The target is the bacterial capsular polysaccharide assembling protein CapF C-terminal domain-containing protein.

Target sequence: MKLTKIKCTQQDQRGSITDIIEQLEFNGATMIYSKAGSIRGNHYHKQSIQHIYVLEGKMISRSKKIDEEMVEVVVGKGDLISHDHYEAHMFEAIEDTTFLVLSAGLRTGRDYEKDTYRLKVPIAQYN

Starting nanobody, numbered sequentially along its chain: DVQLVESGGGLVQPGGSLRLSCAASESIAGINILAWYRQGPGEQRELVAVIELNGEAHYADSVKGRFTISRDNAKNMVYLLMSNLRPEDTAVYYCNRNSPDPWGQGTQVTVSS

This is the structural model for those sequences.
Amino acid sequence: MKLTKIKCTQQDQRGSITDIIEQLEFNGATMIYSKAGSIRGNHYHKQSIQHIYVLEGKMISRSKKIDEEMVEVVVGKGDLISHDHYEAHMFEAIEDTTFLVLSAGLRTGRDYEKDTYRLKVPIAQYN
Amino acid sequence: DVQLVESGGGLVQPGGSLRLSCAASESIAGINILAWYRQGPGEQRELVAVIELNGEAHYADSVKGRFTISRDNAKNMVYLLMSNLRPEDTAVYYCNRNSPDPWGQGTQVTVSS
């Protein structure tokens, strides 16, 4: 996984502007709310890539690329996670967490579900 | 590969304190995330506290300000210091890196009202 800590790009008396992603073409944007302790994912995509921006809360992000070690990190507000093709991923919420998913490279809806390949074994059990 | 054995549970009065211990069979110095979970009678398991390799700790809202997670990489130990205990903290407590399986036997904490 690629983790980017997104910083405010402009700030003044009116508030702030934060550029999350630049020069991205994407086919879908999904807002997800996960209650504390909930688990999502444990799957990968062959044709799609995903960018996940955490709006509020904290969660454990786990991912595994083919023939690489499992990677785990705590992510929170202002963190951007990027997953490649064939990168298995899952999230476990530590607290109530809201995050935005931007899907690039493949169309959304029924085709996204057809491009979702679920693992039989939880990612956290890989060495 | 790493076996985690929980201990230190017991019976405690409301408002009391208790320290749980988790002994690892191998070095934990290479483990980025270790956690405590709990499961009350007839309830689903819930994540309680998380400790990163760098020592940064994170807590479920239900225990913030009352519980403290720590790790001692040299001793291969993870701890949960529980303060101001409440009856709703009654559960079997588990130390784990891999959710949901395999789980240790856990350690029972009972807070009598």

All structures and effects on binding here are a prediction model's plausible estimates, and none has been measured.

The first trial makes N98G in CDR3, and the variant is predicted to outperform the starting nanobody. With N98, the binder cannot be placed reliably on the target. G98 only grazes target R62 and E92, so the benefit may come from removing an obstructing side chain or letting the loop bend more freely. The variant becomes the parent sequence, the best design so far and the base for further edits.

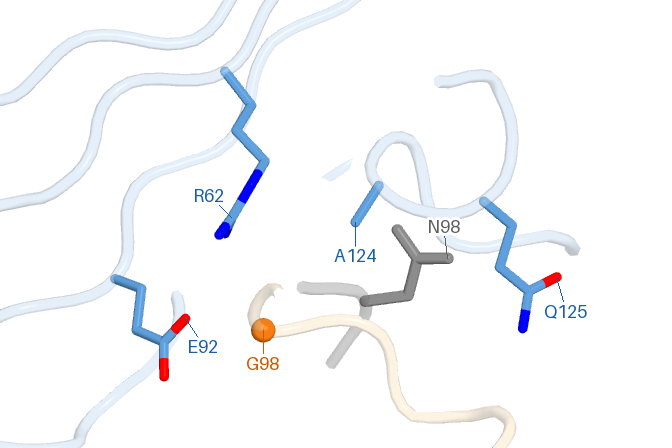
N98G near target R62, E92, A124 and Q125, with the old side chain gray, the new one orange and target residues blue. Dashes in these pictures mark polar contacts in a single prediction; only those that persist from model to model count as bonds in the text.

With H58V in CDR2, predicted affinity comes out far behind that of the parent sequence. H58 hydrogen bonds to target K58 and rests against K58, V74 and I94, whereas the valine variant has no dependable binding position. Histidine offers both a flat ring and polar nitrogens, a pairing that probably suits this mixed surface better than a short hydrocarbon. H58 stays.

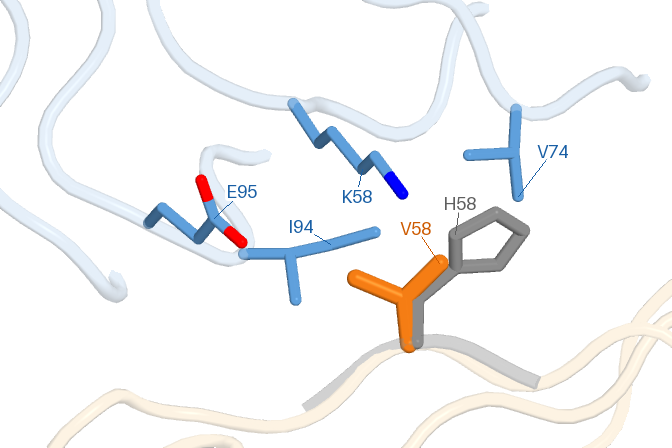
H58V with target K58, V74, I94 and E95.

Our model suggests that P100Y in CDR3 greatly enhances recognition of the target. Proline lies against target P122, while tyrosine meets A124 in a short target helix, and binder I33 loses contact with target V73. The large ring may cover more surface, and replacing proline may also relax the backbone. The parent sequence takes up P100Y.

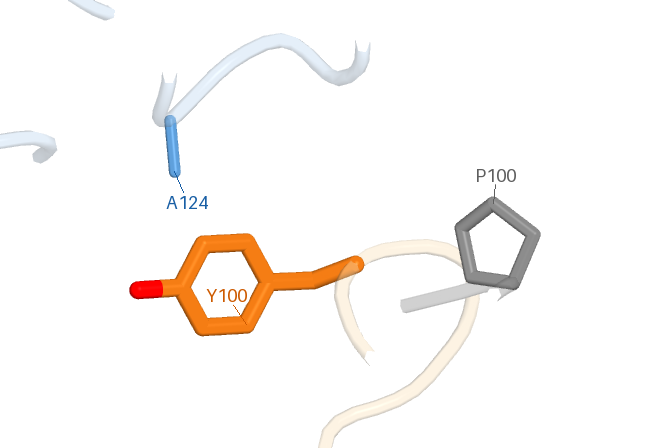
P100Y beside target A124, with the old binder laid onto the new pose.

Y100F is evaluated next, and the computed call is neutral. The ring's contact shifts from target A124 to R62 and M70. Phenylalanine lacks only tyrosine's hydroxyl, so that group appears dispensable, and the ring seems to have alternative resting places. The parent sequence keeps Y100.

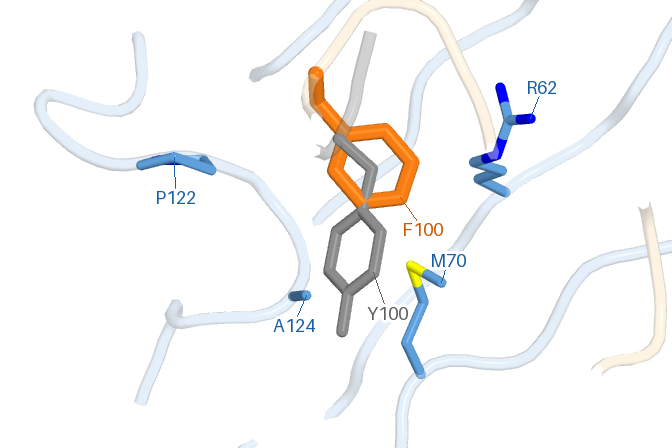
Y100F with target R62, M70, P122 and A124.

After E52W in CDR2, predicted binding deteriorates sharply. E52 leans against target V74, but with tryptophan the model cannot settle on a complex. The rigid indole may be too bulky here, although no reliable structure confirms this. The edit is dropped.

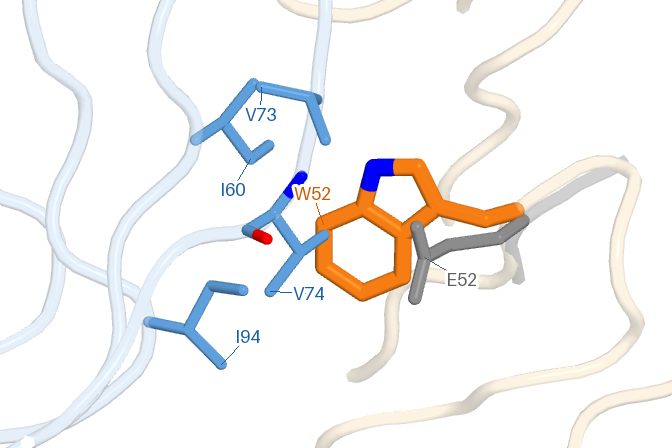
E52W near target I60, V73, V74 and I94, with the variant laid onto the earlier design's pose.

The R97K variant, edited in CDR3, is predicted to underperform the parent sequence by a wide margin. R97 makes a backbone hydrogen bond to target R62 and a salt bridge with target E72, while lysine scarcely reaches either. Binder Y100 gains contact with target P122 and a backbone hydrogen bond to Q125, without making up the loss. Positive charge alone seems insufficient, and arginine, with its longer reach and broad tip, is retained.

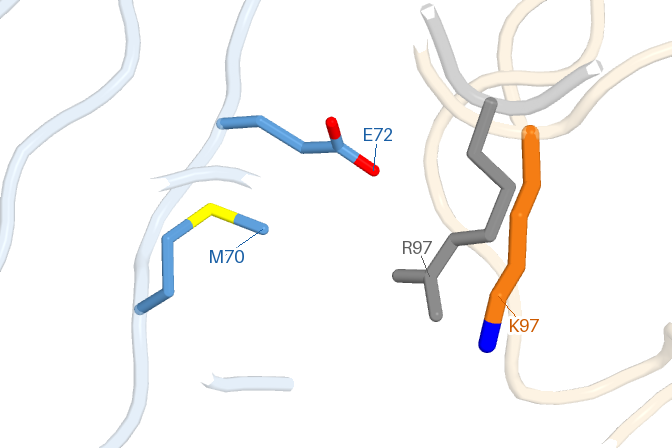
R97K with target M70 and E72.

With D101A in CDR3, modelled affinity comes out ahead. Neither aspartate nor alanine keeps a lasting contact with the target, so direct contacts do not explain the gain. Removing a negative charge might ease the approach to a site with several glutamates, or alter the loop's preferred shape. D101A joins the parent sequence.

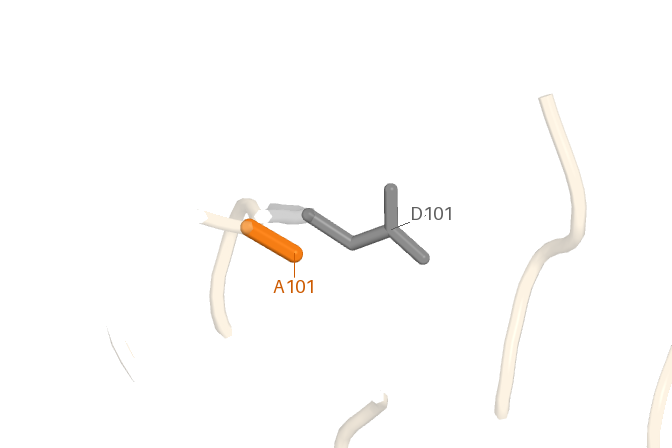
D101A, with no target residue close enough to be drawn.

The model suggests that V50M in CDR2 strongly hinders recognition. V50 nestles against target I60 and I94, and the methionine variant has no reliable placement. Both side chains are hydrophobic, which points to shape: compact valine probably fits where a longer chain cannot. V50 remains.

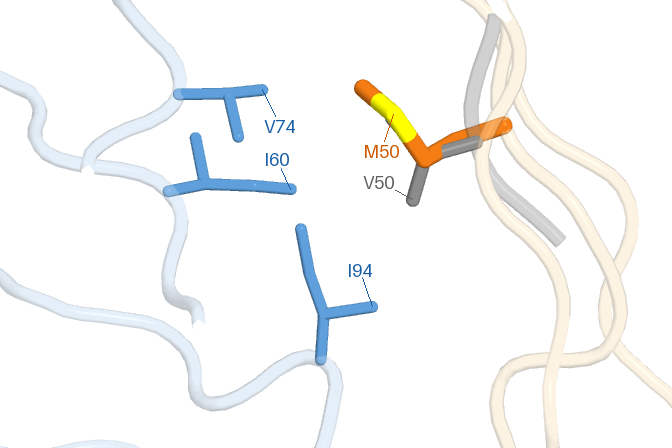
V50M with target I60, V74 and I94.

For S99G in CDR3, the predicted effect on binding is highly unfavorable. Serine hydrogen bonds to target E92 through both backbone and side chain, while glycine holds no consistent contact. Binder R97 also loses its bond to target R62, and binder Y100 loses the contact it has by now with target M70, although binder I33 gains one with target V73. Serine, which is kept, may anchor this whole stretch of loop.

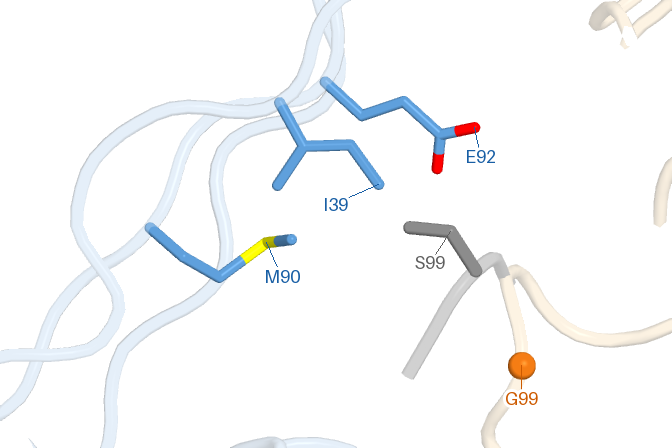
S99G with target I39, M90 and E92.

Modelled binding falls steeply after I33A in CDR1. I33 presses against target I60 and E72, and its backbone hydrogen bonds to E72. With alanine, the binder's position becomes uncertain. Alanine has the same backbone groups, so the missing hydrophobic bulk is the likely cause. The edit is discarded.

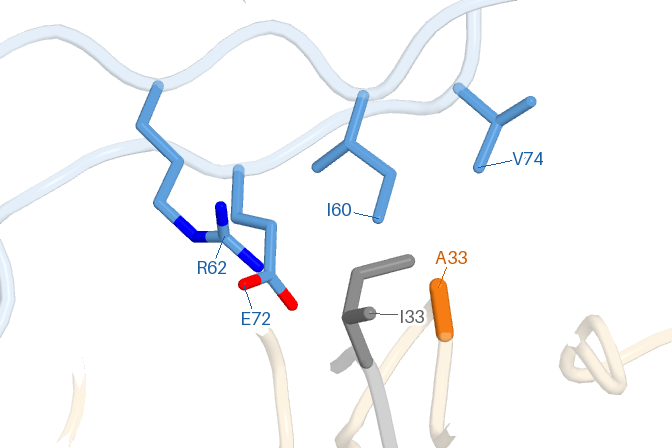
I33A with target I60, R62, E72 and V74.

The I33M variant's predicted binding parallels that of the parent sequence. Methionine still covers target I60 and E72 and extends to V73 and V74, while binder N32 gains a hydrogen bond to the backbone of target E72. However, the backbone bonds from binder position 33 to target E72 and from binder R97 to target R62 disappear. Gains and losses plausibly cancel, and I33 stays.

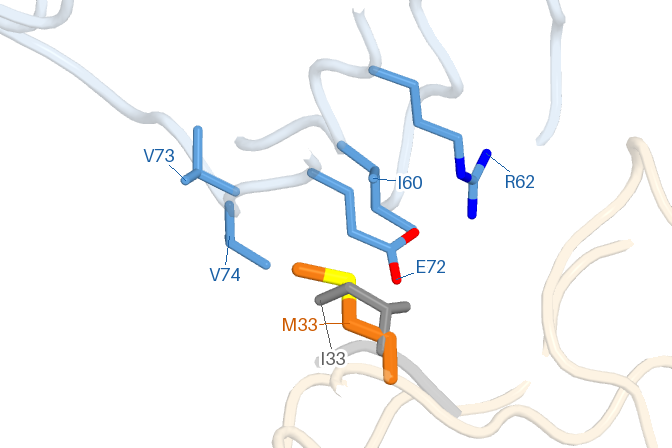
I33M with target I60, R62, E72, V73 and V74.

With E52I, expected affinity comes out far behind. Isoleucine touches target V74 as glutamate does, and binder N32 trades its packing against target E72 for a hydrogen bond to that residue's backbone. These small shifts do not explain so large a loss. Together with E52W, the result suggests that glutamate's charge or flexibility matters even beside a hydrophobic neighbor, and E52 is kept.

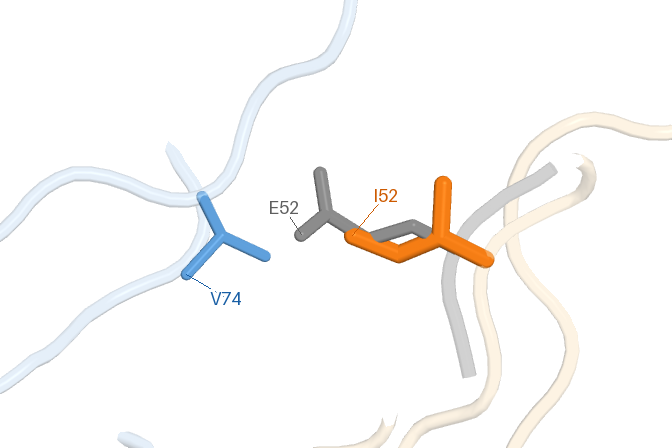
E52I beside target V74.

Our model indicates that R97V severely hinders recognition. In the current parent sequence, R97 still has its backbone hydrogen bond to target R62, whereas valine makes no persistent contact. Binder S99 also loses a hydrogen bond to target E92, and binder Y100 parts from target R62. Since neither lysine nor valine can stand in for it, arginine may help position CDR3. The edit is rejected.

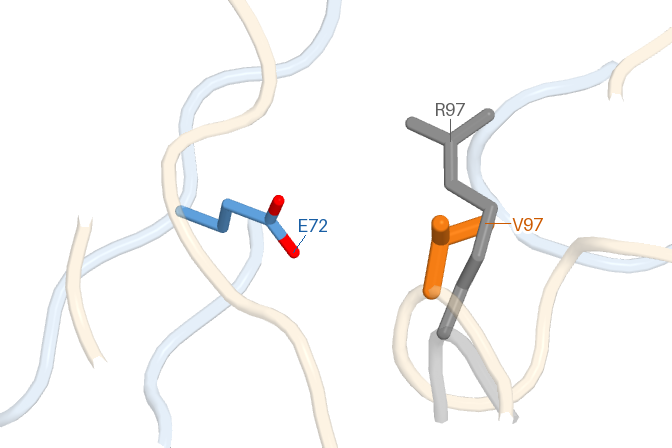
R97V beside target E72.

Y100R is assessed for its effect on binding, and the computed call is unfavorable. Tyrosine now lies against target R62, M70 and I123. Arginine instead hydrogen bonds to the backbone of target A124 and touches Q125, while binder G98 gains a backbone bond to target R62. These polar contacts seem a poor exchange for aromatic packing, so Y100 remains.

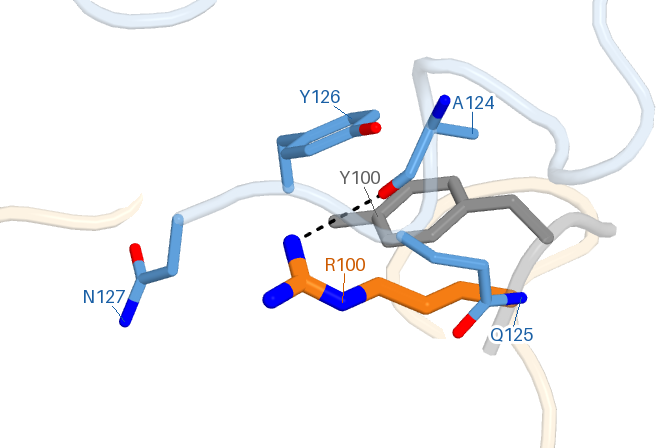
Y100R with target A124, Q125, Y126 and N127, with the old binder laid onto the new pose.

After N32K in CDR1, binding is predicted to deteriorate. Both residues rest against target E72, but lysine forms no salt bridge despite its opposite charge. Neighboring binder I33 gains contact with target V73 and loses its backbone hydrogen bond to E72, so the longer side chain may displace the loop. N32 is retained.

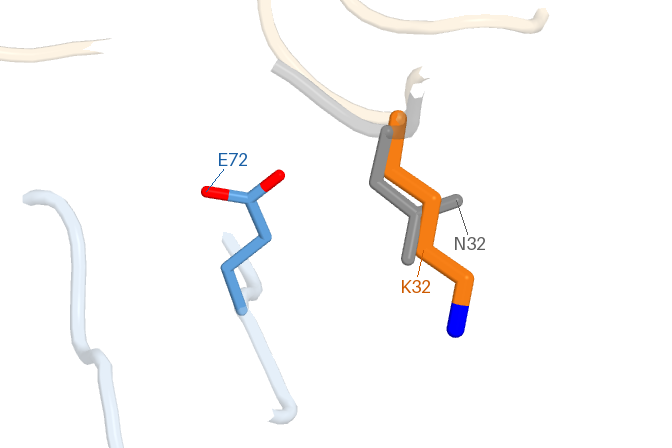
N32K beside target E72.

The S99D variant is expected to underperform the parent sequence. Serine's hydrogen bonds to target E92 give way to a contact between aspartate and target I39. Like glycine, a charged aspartate has no hydroxyl to donate a hydrogen bond, and it may also repel the glutamate. The edit is not carried forward.

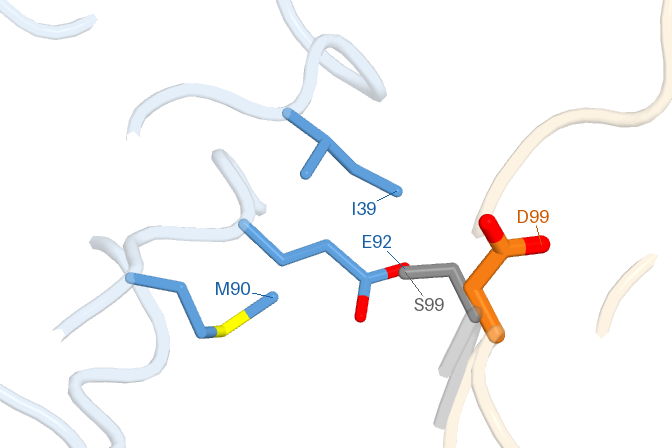
S99D with target I39, M90 and E92.

The best design overall carries N98G, P100Y and D101A. It is predicted to bind far better than the starting nanobody, with moderate confidence in the modelled interface.

Final sequence: DVQLVESGGGLVQPGGSLRLSCAASESIAGINILAWYRQGPGEQRELVAVIELNGEAHYADSVKGRFTISRDNAKNMVYLLMSNLRPEDTAVYYCNRGSYAPWGQGTQVTVSS

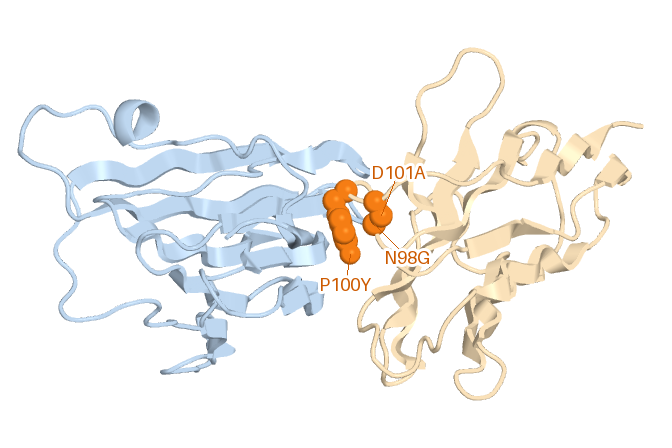
The whole final complex, with the target pale blue, the binder pale orange and side chains that differ from the start as orange spheres.

Against this target, the predictions favor well-fitted hydrophobic side chains over target I60 and I94: valine at binder position 50, and isoleucine or methionine at 33. Around them, they prefer binder N32 beside target E72, binder E52 beside target V74, and binder H58 bonded to target K58. The framework also takes part, though no trial tests it. Binder Y37 hydrogen bonds to target E92, binder L47 touches target E92 and I94, and binder K64 forms a salt bridge with target E95, which also lies near the like-charged binder D61.

In CDR3, the predictions favor arginine at 97, glycine at 98, serine at 99 to bond with target E92, an aromatic ring at 100 against target R62 and M70, and alanine over aspartate at 101. They argue against shrinking binder position 33, lengthening 50, placing hydrophobic replacements at 52 or 58, giving up R97 or S99, and adding positive charge at 32 or 100.